How does a binder grip a surface where acidic side chains are mixed with arginines, exposed loop backbone and a few hydrophobic groups? That was the problem posed by this site on a BTB domain-containing protein from Phaeosphaeriaceae.

Target: MSPESRRPSAAAKGGSLVVVQVGSEHVEYAVHKALLMEQSEYFERALGGPWKEAEEGMVRLDDVDCGIFEIFVDWLYTNTLPEDQSAWDDSGHERGSAKGTERTMIKVCALAHRLLATNFGRAVTYEVVRCFINENGEAPPYYDTIIFAFEILPPTSPILQLLVDLHCLRYCSEHDSQDKSEFQLRSRLPHEFLVRTMLRYSKLIKGSPIRVLEACDYHEHGSAQEREECQG

Starting minibinder, 86 residues: GEEERVSVRIEKFYEDEERGEYIVEVEIWITRIKDGVLSRDVKRLRMRISREDYEELRRRFGELNNEEKLEIVRRLIREGRVVEVL

Here is the predicted structure of the unmutated complex.
């Protein structure tokens, strides 16, 4: 892939814009067609064929939150993810909430899968893995996050296994026995999460304790060479 | 031997408009290993923070490591900023 094809200035040449209508309020975003098609197989197929969307110059994502789509658009034009906490807030949670932040991170991962946006997905996954491993200290993931992630992410997502592994390494009874809301969520934990947790604990009991997770085990690398380069 | 590790998770931070204050709520995890036996305690604190601290937390999403968060919490405790033990 040429570096020039990933620059916003390259997309501006020729100037074709498409409208992406997002969310239940039908907010419209005018985005350069070339950027969408280059970075997302979903948009490549929707806009590159003889479909209604290509003829209209419009694609509808009514079930995607505007804030989540904005993170994708910002990335298309800047190749970076937002640094300000407000971009990671979730509309259903208080501003600055860790639960809200975790939920937004999961939603962005889900959007990347939905749009088949491989480069965006790798960037988001890298940041999400970093946040869960490095930022949470000794705390396990919130149960709300686990429940949500297992609902909306594909079963093969490395994020699901990361949540299982973090829970196994960091959980202690004080986590949910002293937190009424977490305690009430025990019964809602997904069956698949519990099965994976059981299997992981079995390995930990029989092997050396795993005290530190390797972030690269949860990245989306395309080859062993790419993994080795990521580890540095 | 004995080992103690302390870590912090920032649960949330916000402006309390009713009081005109900025608040952070944290979980402090204390892990002790004594004679091979691991135990953990968690403490939850609500603390007043300055506008400058609030803006720093907002700006540095995902950039604060455990040592940086712990230093912030230790400073806030030293300055008498704890409003409530949750």

All structures here were modelled, and the effects on binding were predicted from those models rather than measured.

Initially, the binder's first strand made backbone hydrogen bonds to target Gly96 and Ala98. Binder Trp29 rested against target Ala139 and Pro140, while a binder loop placed Phe61 beside target Trp88.

R5Y/E11V was predicted to weaken binding relative to the start. Binder Arg5 had formed a salt bridge with target Glu138, and binder Glu11 a backbone hydrogen bond with target Ala98. Losing the charge pair was a plausible cost, but the mutant could not be placed reliably, and neither first-strand mutation was tested alone.

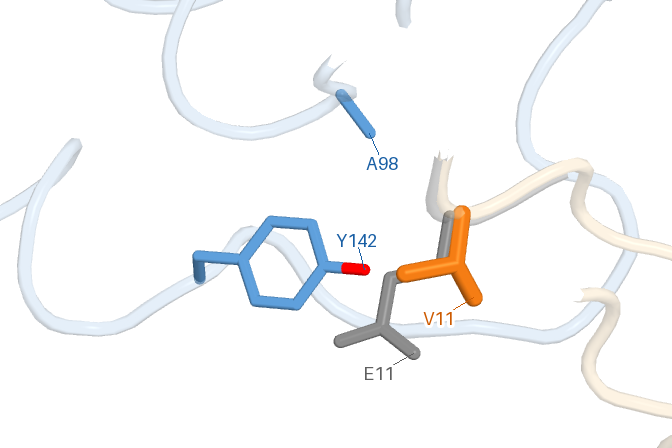
E11V near target Ala98 and Tyr142, with the old side chain gray, the new one orange and target residues blue. The close-ups each come from a single predicted structure, whose polar contacts are dashed; the text goes by what most predictions agree on, which may be fewer bonds.

W29T/F61Y left predicted binding about unchanged, so the start remained the current lead. In a shifted pose, binder Thr29 replaced tryptophan's broad packing with contact to target Glu138 and a hydrogen bond to His175. Binder Tyr61 left target Trp88 and bonded to the Ala98 backbone. The new polar contacts may have offset the lost packing.

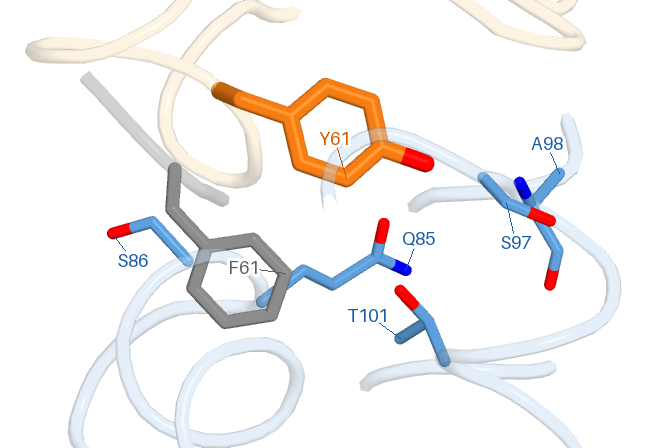
F61Y with target Gln85, Ser86, Ala98 and Thr101.

For E11A/F61R, the predicted effect was positive, and it became the current lead. Binder Ala11 kept the bond to target Ala98, which required only backbone atoms. Binder Arg61 traded aromatic packing for hydrogen bonds to target Gln85 and the Gly96 backbone. Both mutations made the binder more positive, which may have suited this acidic surface.

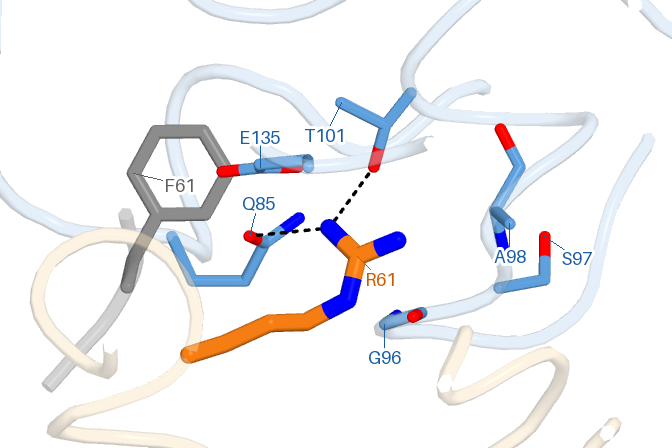
F61R among target Gln85, Gly96, Ala98 and Glu135.

V42L/R61E was expected to be a weaker binder than the current lead. Leu42, on the binder's third strand, gained packing against target Glu174, but binder Glu61 lost arginine's hydrogen bonds and the pose moved. A carboxylate cannot stand in for arginine as a donor, which could explain the result.

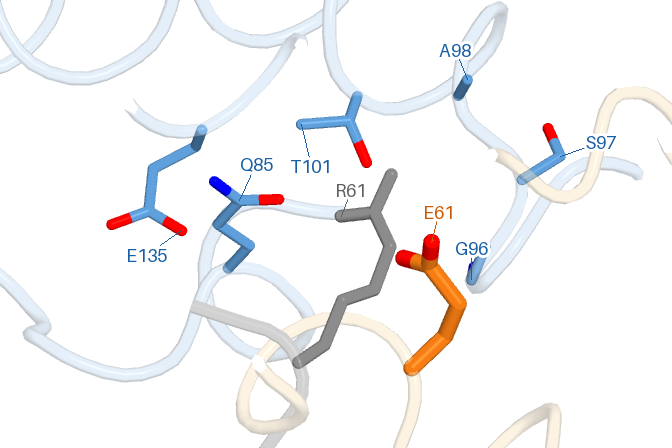
R61E beside target Gln85, Gly96 and Ala98.

R9K was predicted to strengthen binding and was carried forward. On the binder's first strand, Arg9 had hydrogen-bonded to target Tyr142 and the Pro140 backbone. Lysine gave those bonds up, retained the packing and formed a salt bridge with target Glu102. Since the charge was unchanged, the benefit probably came from where that charge sat.

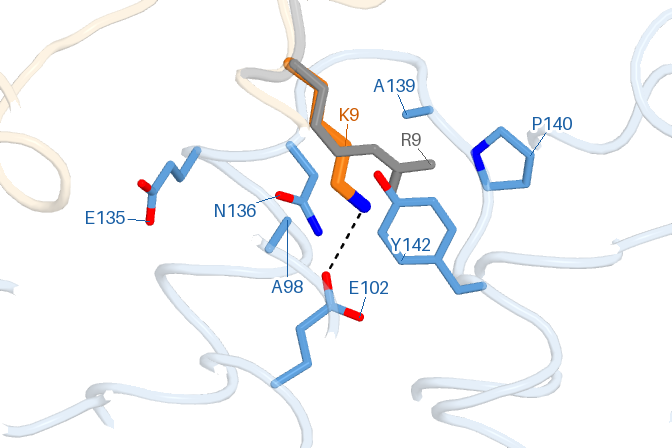
R9K with target Glu102, Pro140 and Tyr142.

K12D had a negative predicted effect. Binder Lys12 had paired with target Glu94 and leaned on Ser97, whereas aspartate only grazed them, and the strand's backbone bonds rearranged as the pose shifted. Putting a short acid near a glutamate likely removed a useful attraction.

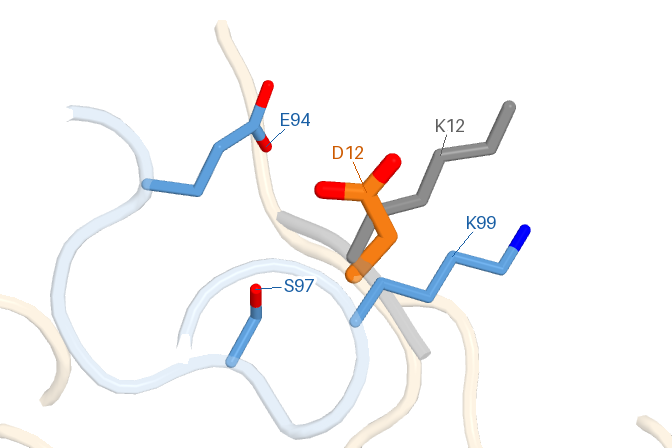
K12D near target Glu94, Ser97 and Lys99.

K12D/E63F was predicted to weaken binding greatly. This time binder Asp12 found a salt bridge with target Arg95 in place of lysine's with Glu94. In the binder's loop, Phe63 removed an acid near target Glu83 and lay against Arg130. These reasonable-looking contacts did not explain so large a drop, although others were lost, including binder Phe13 against target Gln85.

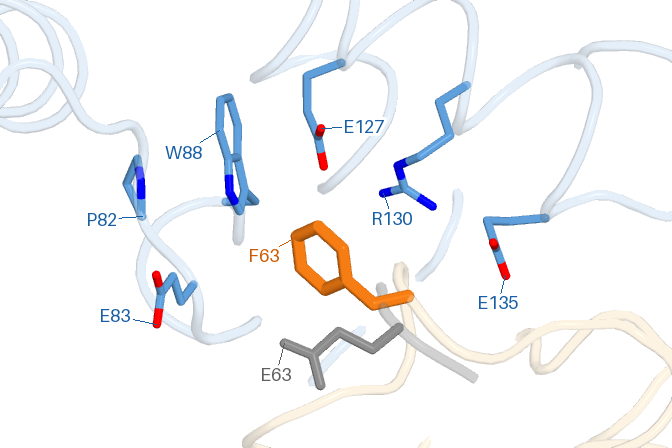
E63F with target Glu83, Trp88 and Arg130.

A11F/W29I was expected to be a much weaker binder, and no dependable pose emerged. Binder Trp29 had covered target Glu138, Ala139, Pro140 and His175, a wide patch for isoleucine to span. Alternatively, a bulky binder Phe11 may have crowded the backbone pairing with target Ala98.

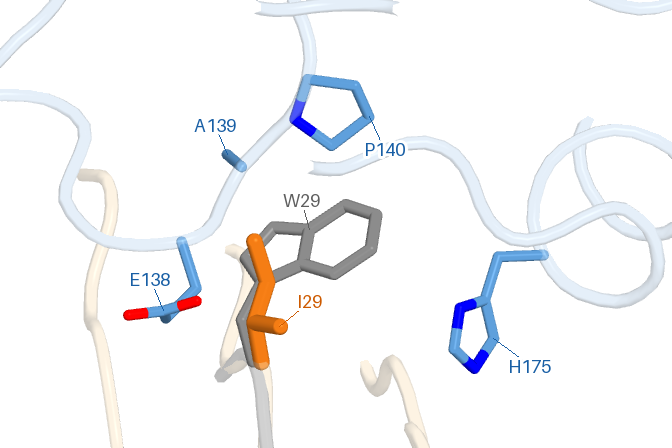
W29I beside target Glu138, Ala139, Pro140 and His175.

The predicted effect of F13L/R61Y was strongly negative. Binder Phe13 had packed against target Gln85 and paired with the Gly96 backbone, and leucine maintained neither contact. Binder Tyr61 offered packing but lost arginine's hydrogen bonds to target Gln85 and Thr101. Disturbing both grips around the same glutamine may have compounded the damage.

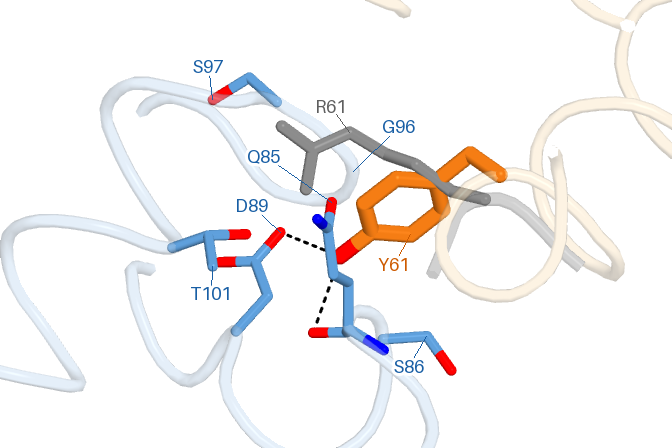
R61Y among target Gln85, Ser86, Gly96 and Thr101.

W29K/G62K was predicted to weaken binding sharply, with the binder's placement left uncertain. It removed the binder's Trp29 ring and replaced Gly62, whose backbone had bonded to target Arg130. Either loss could have mattered, and extra positive charge was evidently not enough by itself.

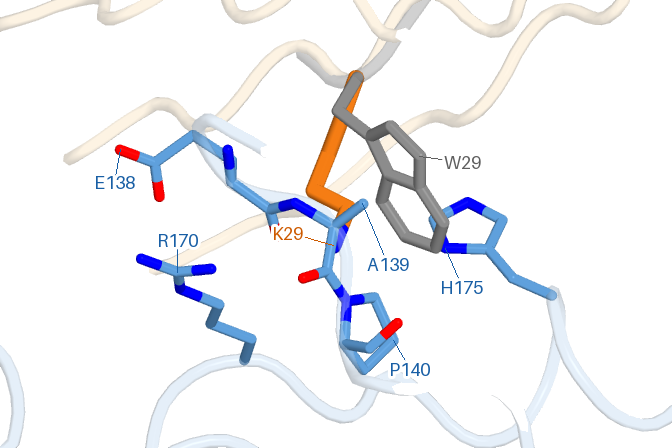
W29K near target Glu138, Pro140 and His175.

With L38M/R59E, the predicted effect was negative. Binder position 38 had no persistent target contact before or after, and helical position 59 stayed at the fringe of target Glu83 and Asp84. Reversing the charge near those acids may have caused repulsion, consistent with binder Arg58 losing its packing against target Asp84.

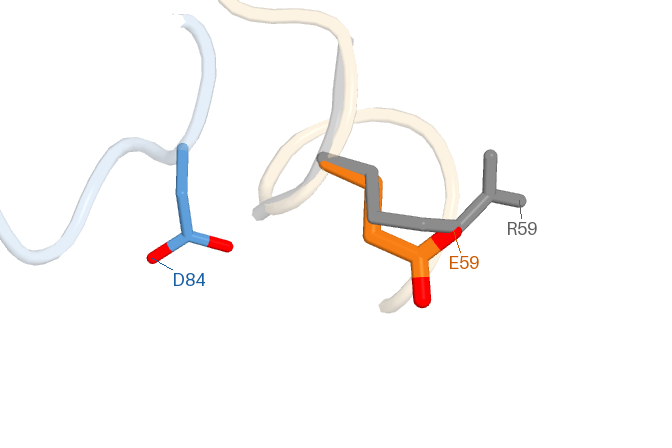
R59E next to target Asp84.

E27F was expected to give a far weaker binder. Glu27, on the binder's second strand, had both packed against and hydrogen-bonded to target Tyr142. Phenylalanine could not supply that bond and added bulk, either of which might explain why no credible pose was found.

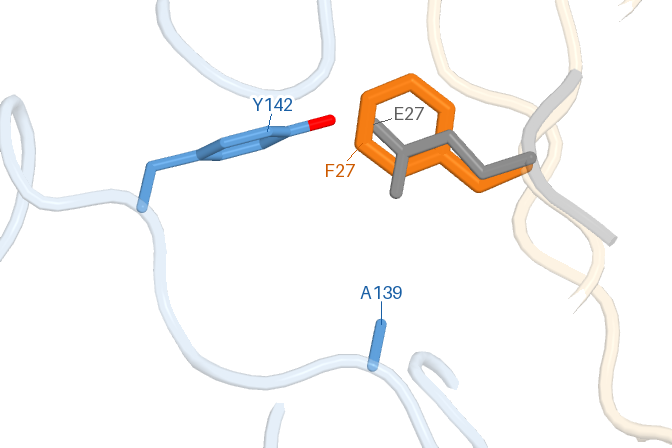
E27F with target Ala139 and Tyr142.

R5Y/K69R had a large negative predicted effect and yielded no trustworthy complex. Lys69, in the binder's second helix, had bonded to the backbone of target Glu135, something arginine could in principle also do. That left the loss of binder Arg5's salt bridge with target Glu138 as the likelier, though unproven, cause.

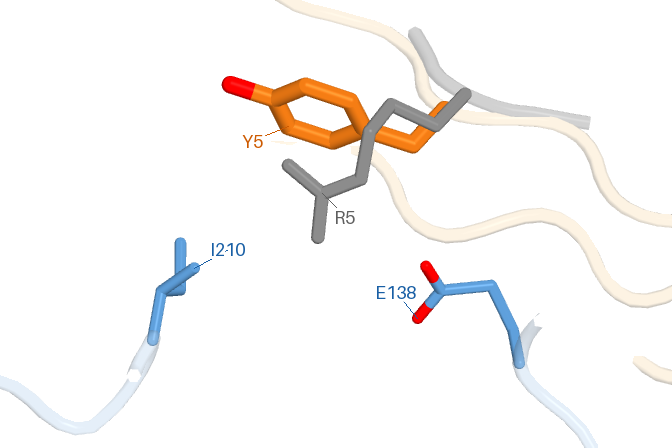
R5Y near target Glu138 and Ile210.

G62I/E63F was predicted to strengthen binding and became the current lead. Binder Ile62 exchanged glycine's backbone bond to target Arg130 for packing against Trp88 and Met105. Binder Phe63 rested on target Glu83, where two acids had previously been close. Covering hydrophobic surface and relieving repulsion probably helped, but their shares could not be separated, and E63F had fared poorly alongside K12D.

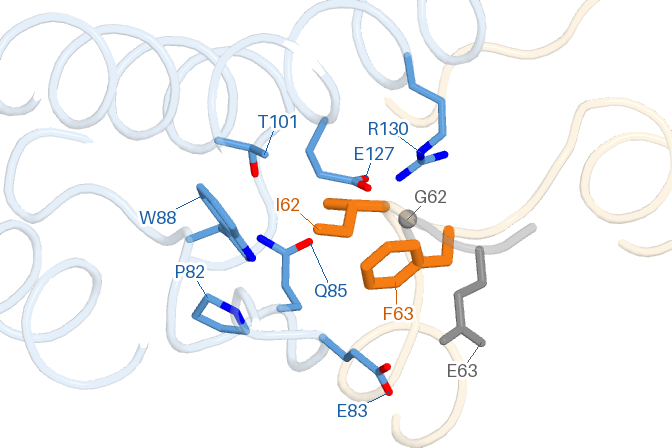
G62I/E63F among target Glu83, Trp88 and Arg130.

K12D/N65S was expected to bind much more weakly than that lead. Binder Asp12 again paired with target Arg95 instead of Glu94, and binder Phe13 again lost target Gln85. In the binder's loop, Ser65 gave up only a glancing contact with target Asn134, suggesting that the charge reversal was the main liability.

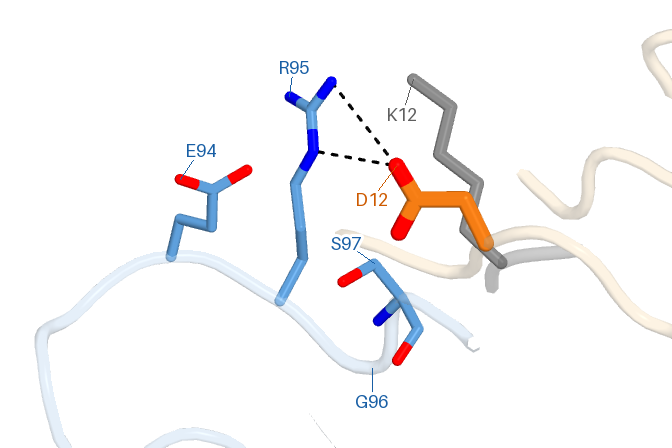
K12D with target Glu94, Arg95 and Ser97.

The best design overall carried R9K/E11A/F61R/G62I/E63F. Its interface was modelled with confidence, and it was predicted to bind far more strongly than the start.

Its sequence: GEEERVSVKIAKFYEDEERGEYIVEVEIWITRIKDGVLSRDVKRLRMRISREDYEELRRRRIFLNNEEKLEIVRRLIREGRVVEVL

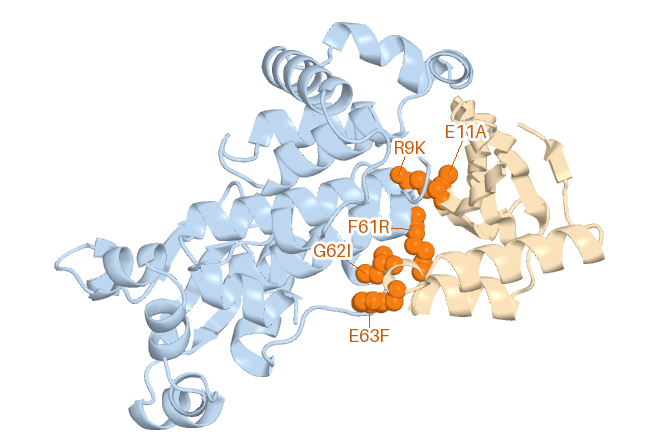
The final complex, with the target pale blue, the binder pale orange and side chains that differ from the start as orange spheres.

Taken together, the predictions favored a first strand with well-placed positive charges: binder Arg5, Lys9 and Lys12 facing target Glu138, Glu102 and Glu94, respectively. The two lysines had the cleanest support, from single mutations. On that strand, a small Ala11 and an aromatic Phe13 accompanied backbone pairing with target Ala98 and Gly96.

On the binder's second strand, they favored a hydrogen-bond acceptor, Glu27, opposite target Tyr142. Binder Trp29 supplied broad packing, although threonine was tolerated together with F61Y. The binder's loop did best with a hydrogen-bond donor, Arg61, toward target Gln85, followed by hydrophobic side chains at 62 and 63, the former reaching target Trp88 and Met105.

The predictions argued against acids at binder position 12 and phenylalanine at 27. With less certainty, because the mutations came in pairs, they also disfavored acids at 59 and 61, tyrosine at 5, bulky hydrophobic groups at 11, leucine at 13, and isoleucine or lysine at 29.